Client: What is the target, and where does the binder sit?

Consultant: It is a PA-phosphatase from Desulforamulus. The binder, a nanobody, covers a site of helices and loops that mixes hydrophobic and charged side chains. Every structure and every effect on binding here is a computational prediction, not a measurement.

Client: Here is the target sequence: MSFDYHLFVQINSLAGHVHLLDVFMLAFTRWGFLLYGLALAALWFQRTRPEQRGLRRKGVLKVCFSAAIALGLNQLIGLLYFRPRPFATHEVTLLLDRSPDPSFPSDHATGASSVNASIMRVHKGWGILLTPLSLIIIFSRVYCGTHYPLDVVGGVATGLLGSHLANKLWPYMDGTADKVIALVEGFTRRSAGV

And the starting nanobody, numbered sequentially along its chain: QVQLVESGGGSVQAGGSLRLSCAASGYTFSIAGIAWFRQAPGKGDERVAVILRLTGKTNYADSVKGRFTISQDNAKNTVYLQMNSLKPEDTALYYCASYGLFGRMLGFNNWGQGTQVTVSS

Predicted starting complex, target first:
Amino acid sequence: MSFDYHLFVQINSLAGHVHLLDVFMLAFTRWGFLLYGLALAALWFQRTRPEQRGLRRKGVLKVCFSAAIALGLNQLIGLLYFRPRPFATHEVTLLLDRSPDPSFPSDHATGASSVNASIMRVHKGWGILLTPLSLIIIFSRVYCGTHYPLDVVGGVATGLLGSHLANKLWPYMDGTADKVIALVEGFTRRSAGV
Amino acid sequence: QVQLVESGGGSVQAGGSLRLSCAASGYTFSIAGIAWFRQAPGKGDERVAVILRLTGKTNYADSVKGRFTISQDNAKNTVYLQMNSLKPEDTALYYCASYGLFGRMLGFNNWGQGTQVTVSS
């Protein structure tokens, strides 16, 4: 029994025993990213001085870019490597519908870590506040039976690397970000004028 | 929307061979890989084989290595599972599944209905 599978069993064995804990883990694994979406919307629509608003909206786009780069890294790994999920190889307690895609790296772990790390750069207070959300989403993947612990560790690694790469690549995207912001602001003026 | 239709199931004596087909239709350019799963009576699912569409790389469960071969015909959007040296323990409902870019997080997964394989001793 590998260490990774042994640790998976220790965590997954908690599932199916306490109904409220099962519901809690399911809620966050399914809907936890909605809270990140709401946080980004709040940053985008925050009433503030025009120069600060422009910086915040670029920050939101940078967070989105970070997630795209990080999830792209997972896709590249998937071109070369397929790890079967725990439920496809073992008897597990599975709280979610099964899926046929690779186990490694965990896309939820990658998305949560990349978004949270990038929010930390834009608004430190919100990044700190939202860190428990990332940890809960990540843990829930193992608890619900969909990923091994190494899958979520690998996902955090690609998430943090994607956040770092997005930050380094951002100067090349800055002009595109200006155009996106201008289009959205132009649309909202036209919609308000009707 | 991707639709998957399996065919080629049936009954065979131990030591025999069968070839399963999984025909994909619809928005097939979004498919990153296709896998075969099986479910034996009273058991959970087992991923039997997978083929990565773009690279052609394959992966097999240990229980079927050397006996089963997965292949693809991209012109027909069809994936095949050649099953040789069949054993009674290979008796199961065999079904294919596809996954897309970014996996389940973006909801691009599809499942077939399955085809029965029965191996008598």

The first trial is G100N+M105Y, in the binder's CDR3. G100 grazes target Q75, and M105 packs against target F33, L71, D107 and H108. Which way would binding move?

Consultant: Downward, the predictions say. N100 finds no steady partner, and Y105 keeps only target L71 and D107. Tyrosine's hydroxyl may suit this partly greasy patch poorly, or the loop may miss glycine's flexibility.

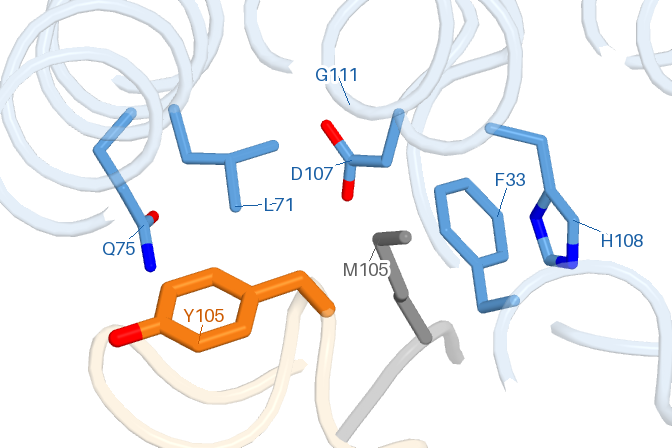
M105Y near target F33, L71, D107 and H108, with the old side chain gray, the new one orange and target residues blue. The close-ups each come from a single predicted structure, whose polar contacts are dashed; the text follows the consensus of the predictions, so the two can differ.

Client: Would you expect S98Y+Y99D, also in CDR3, to help? S98 brushes target P100, while Y99 lies against target F82, P100, D101 and P102.

Consultant: No, it should hinder engagement severely, and no reliable binding pose emerges. Aspartate removes a broad ring and would put negative charge near target D101, though crowding by the new tyrosine could also matter.

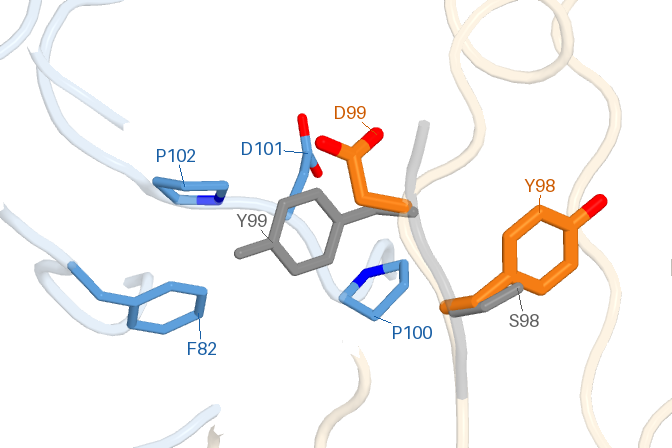
S98Y+Y99D laid onto the earlier design's pose, beside target F82, P100, D101 and P102.

Client: Consider A32H+G103H, in CDR1 and CDR3, where neither original residue has a steady target contact. Does it raise, lower or preserve binding?

Consultant: It is predicted to preserve it. H32 makes no lasting contact. H103 hydrogen-bonds to target D101, but binder M105 loses target D107, perhaps offsetting the gain.

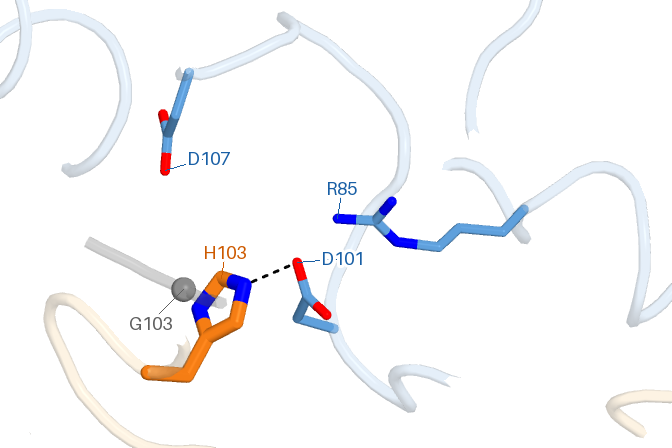
G103H with target R85, D101 and D107.

Client: What does R104L+N109S do to the strength of the complex? In CDR3, R104 rests on target D101 and N109 on target P100.

Consultant: It weakens it, in the predictions. S109 retains target P100, while L104 packs against target D107. A greasy side chain beside an aspartate may be a poor match, but the serine could share the blame.

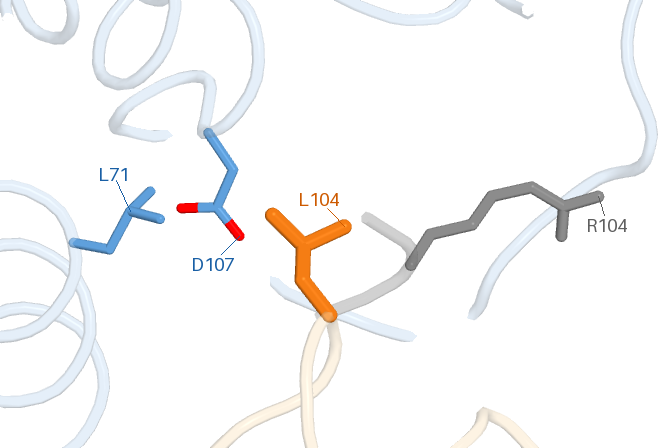
R104L near target L71 and D107, with the old binder laid onto the new pose.

Client: M105F alone replaces the methionine touching target F33, L71, D107 and H108. Does this variant bind more or less avidly?

Consultant: More avidly, by prediction, so it becomes the best design so far. Yet F105 shows no steady target contact in this variant, so the contacts don't explain the gain.

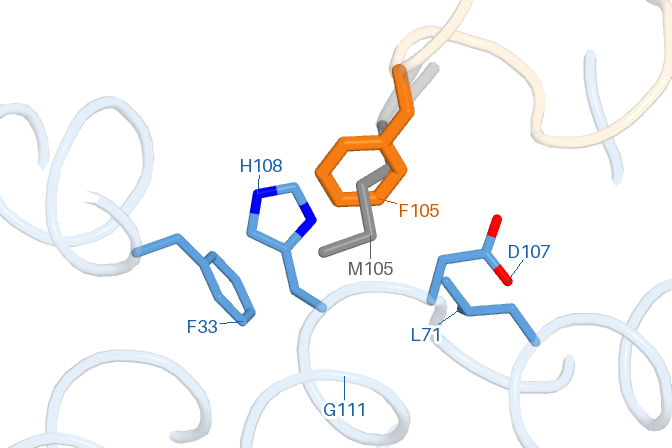
M105F with target F33, L71, D107 and H108.

Client: Suppose that design acquires A97Q+F105L. In CDR3, A97 sits against target P100, and F105 has no settled partner. Where would binding go?

Consultant: Sharply downward, most likely, with no dependable pose. Glutamine may be too large for alanine's place against the proline, although the leucine's effect cannot be separated out.

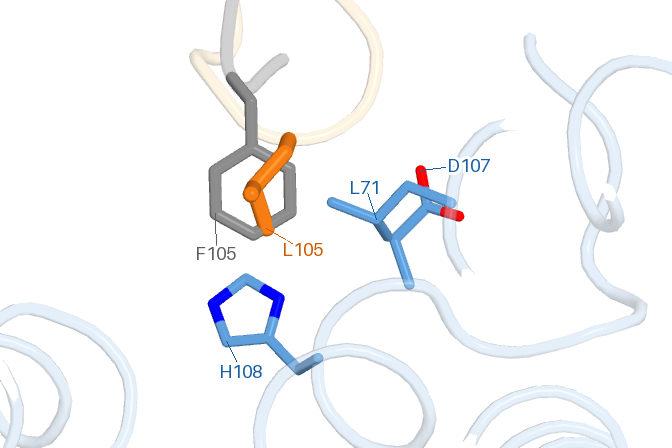
F105L with target L71, D107 and H108.

Client: Would you expect Y99W+R104E to help? Binder Y99 covers target F82, P100, D101 and P102, and R104 now only skims target D101.

Consultant: Yes, it should help, and both mutations carry forward. W99 keeps the same partners with a larger ring. E104 forms salt bridges with target R85 and R141 and hydrogen-bonds to target H108, despite the like charge of target D101 nearby. Binder F105 also settles against target F33 and L71. Broader packing and charge pairing are both plausible causes.

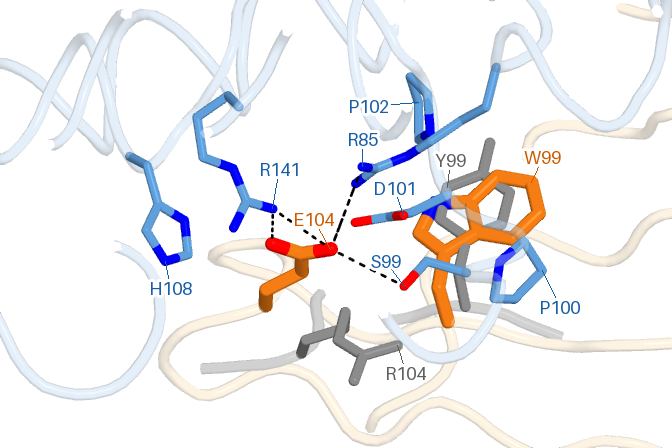
Y99W+R104E among target R85, P100, D101, P102, H108 and R141.

Client: Consider L101H, at a CDR3 leucine that just reaches target Q75. Is binding raised, lowered or preserved?

Consultant: Preserved, as modelled. H101 makes a backbone hydrogen bond with target Q75, which apparently adds little. The leucine stays.

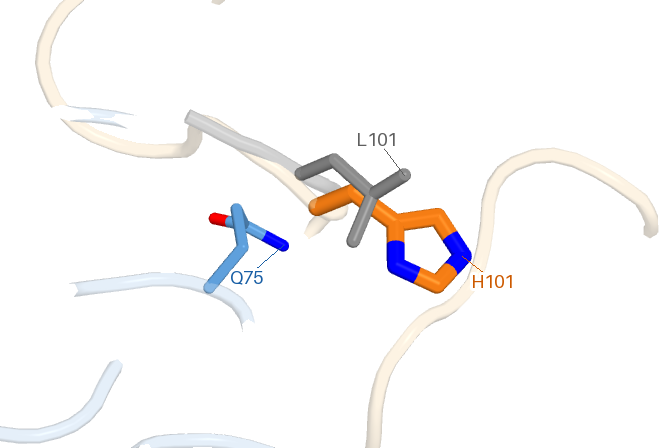
L101H beside target Q75.

Client: What does W99S+F102L do to the complex? Binder W99 spans target F82, P100, D101 and P102. Binder F102 packs against target L71, G72 and Q75, with a backbone hydrogen bond to Q75.

Consultant: It is predicted to weaken it greatly, leaving no trustworthy pose. Two aromatic rings disappear together, probably stripping much of CDR3's packing. Either loss could dominate.

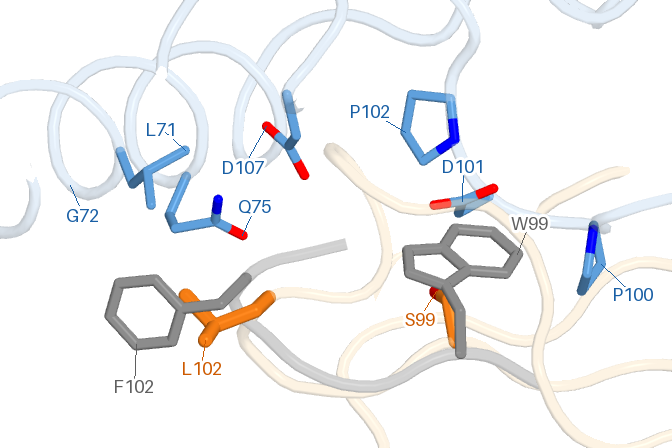
W99S+F102L laid onto the earlier design's pose, near target L71, G72, Q75, P100, D101 and P102.

Client: Binder F105 now touches target F33, L71, D107 and H108. Does F105A bind more or less avidly than the best design so far?

Consultant: About equally, the predictions suggest. Alanine has no steady contact, and binder E104 loses its hold on target H108. The ring seems dispensable in this design, which its contacts would not suggest. F105 is retained.

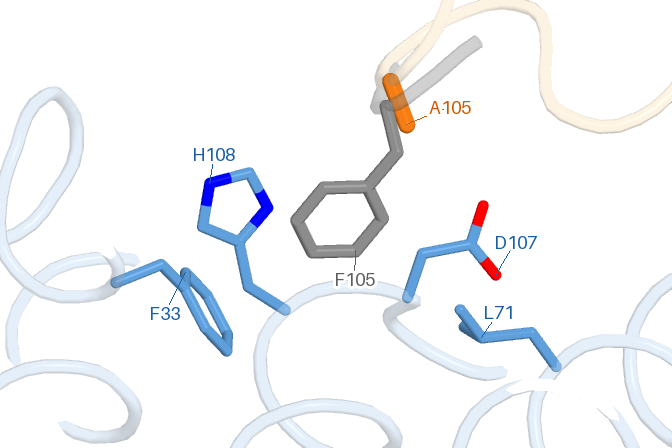
F105A with target F33, L71, D107 and H108.

Client: Suppose we add L52F+F105H. L52, in CDR2, packs against target L79 and L80, and F105 has the partners just named. Which way does binding move?

Consultant: Downward, most likely. F52 spreads across target G78 through F82, but binder T55 loses target L79 and binder K57 loses target L80. H105 keeps only target D107. The bulky phenylalanine may displace its CDR2 neighbors, or histidine may fit its patch poorly.

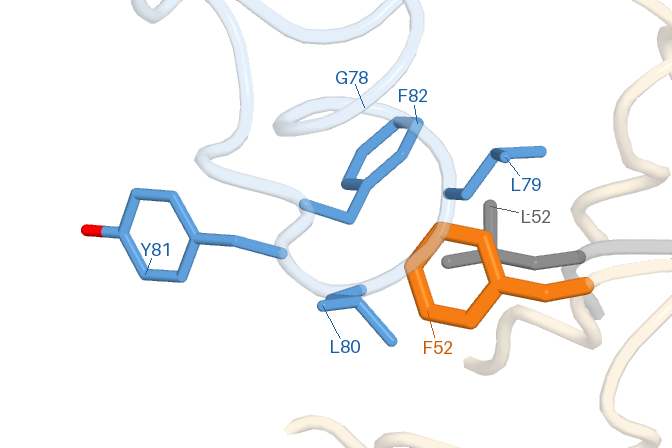
L52F against target G78, L79, L80, Y81 and F82.

Client: Would you expect T55S+N109E to help? T55, in CDR2, packs on target L79 and hydrogen-bonds to its backbone. Binder N109 touches target P100.

Consultant: No, predicted engagement seems unaffected. S55 keeps the hydrogen bond without the packing. E109 keeps target P100 and hydrogen-bonds to target S99, but approaches the negative target D101. Gains and losses may cancel.

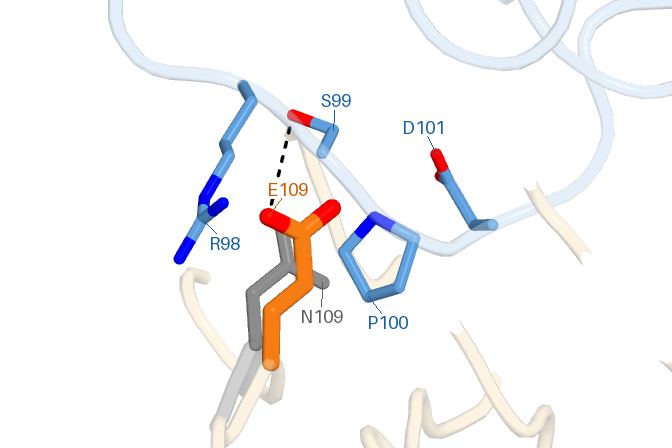
N109E with target R98, S99, P100 and D101.

Client: Consider L101F+E104G. Binder L101 grazes target Q75, while E104 pairs with target R85 and R141, bonds to target H108 and lies near target D101. Does binding rise, fall or hold?

Consultant: It is expected to hold. F101 still only brushes target Q75. G104 gives up the salt bridges and makes a backbone hydrogen bond with target D101. Relief from repulsion may compensate, so the bridges do not look essential. Neither mutation is kept.

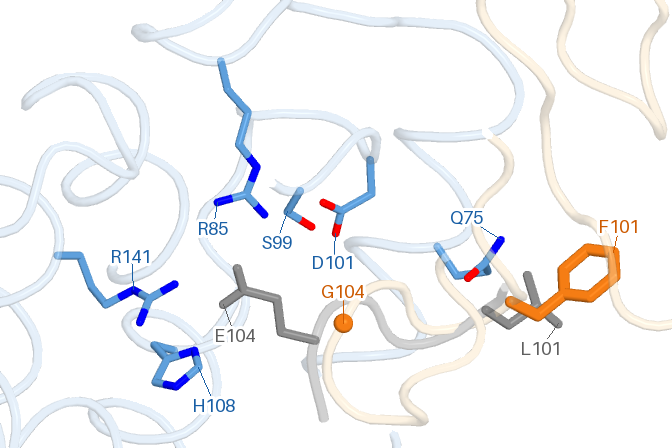
L101F+E104G with target Q75, R85, D101, H108 and R141.

Client: What does L52N+G103S do to the strength of the complex? Binder L52 rests on target L79 and L80, and G103 hardly reaches target D101.

Consultant: It strengthens it, by prediction, and becomes the best design so far. N52 hydrogen-bonds to the backbone of target G78 and packs on target L79 and F82. S103 hydrogen-bonds to target D101. Target F82 loses binder W99 but gains packing from binder K57 and a backbone hydrogen bond from binder R47. Small polar side chains probably satisfy the target's polar groups without crowding, though neither mutation can take sole credit.

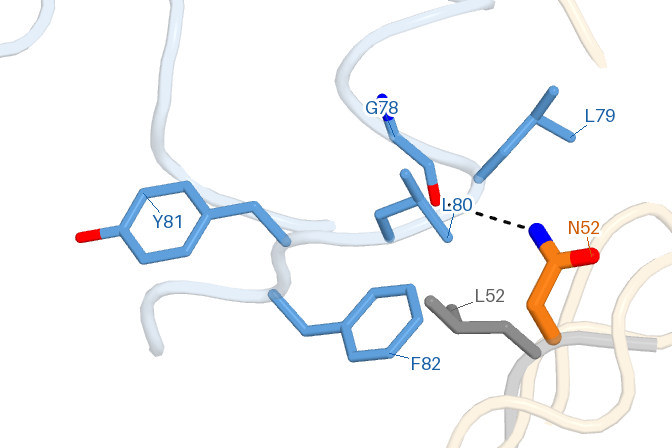
L52N beside target G78, L79, L80, Y81 and F82.

Client: N52Q lengthens the asparagine that bonds to target G78 and touches target L79 and F82. Does it bind more or less avidly?

Consultant: About equally, as computed. Q52 keeps the packing but drops the hydrogen bond, and binder L54 loses target L79. That bond therefore seems optional. N52 stays.

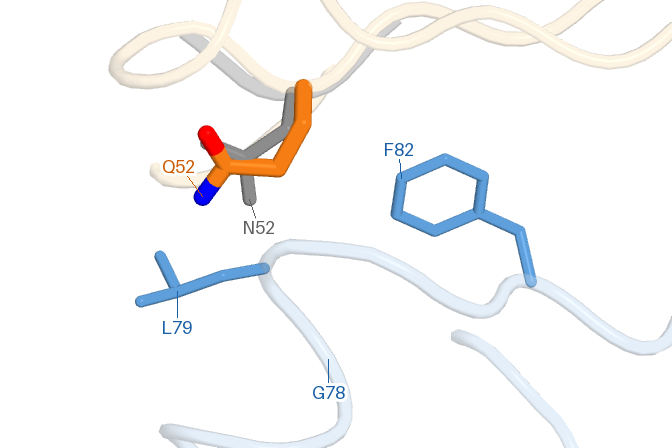
N52Q with target G78, L79 and F82.

Client: Suppose the design acquires S98G+L101Y. Binder S98 grazes target P100, and L101 now packs against target Q75. Where would binding go?

Consultant: Probably nowhere, as the prediction stays flat. G98 only skims target P100, and Y101 only skims target Q75. Neither side chain seems to bear much load.

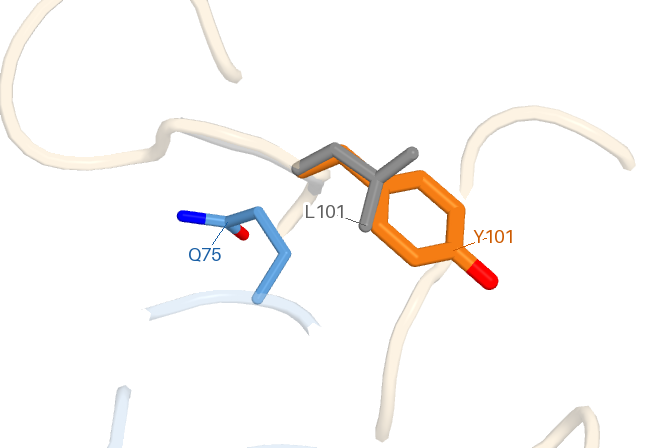
L101Y beside target Q75.

Client: Which design is best overall?

Consultant: The one carrying L52N+Y99W+G103S+R104E+M105F. It is predicted to bind far better than the start, with a confidently modelled interface.

Its sequence is: QVQLVESGGGSVQAGGSLRLSCAASGYTFSIAGIAWFRQAPGKGDERVAVINRLTGKTNYADSVKGRFTISQDNAKNTVYLQMNSLKPEDTALYYCASWGLFSEFLGFNNWGQGTQVTVSS

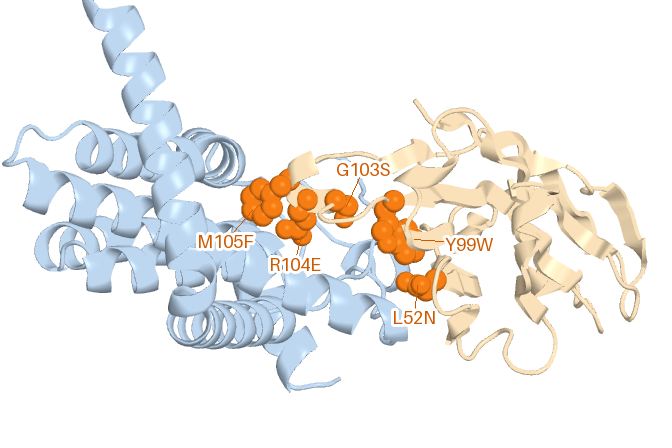
The whole final complex, with the target pale blue, the binder pale orange and side chains that differ from the start as orange spheres.

Client: So what does this target want from a binder?

Consultant: The predictions favor an aromatic ring at binder position 99, over target P100, D101 and P102, with F102 against target L71 and Q75 and a small A97 beside target P100. Every variant that lost its pose altered at least one of these, always alongside a second mutation.

They also favor an amide side chain at binder 52, near target L79 and F82, together with serine at 103 for target D101. Glutamate at binder 104 complements target R85 and R141, and phenylalanine at 105 covers target F33 and L71, though both look replaceable. Binder 101 tolerates varied side chains. The framework contributes too, with binder F37 and W111 on target P100, D45 and Y95 on target R98, and R47 on target F82 and A88, but no trial varies these.

The predictions argue against trading the binder's aromatics at 99 and 102 for smaller residues or enlarging 97. More tentatively, since each comes from a paired mutation, they disfavor a bulky ring at 52, leucine at 104 and polar rings at 105.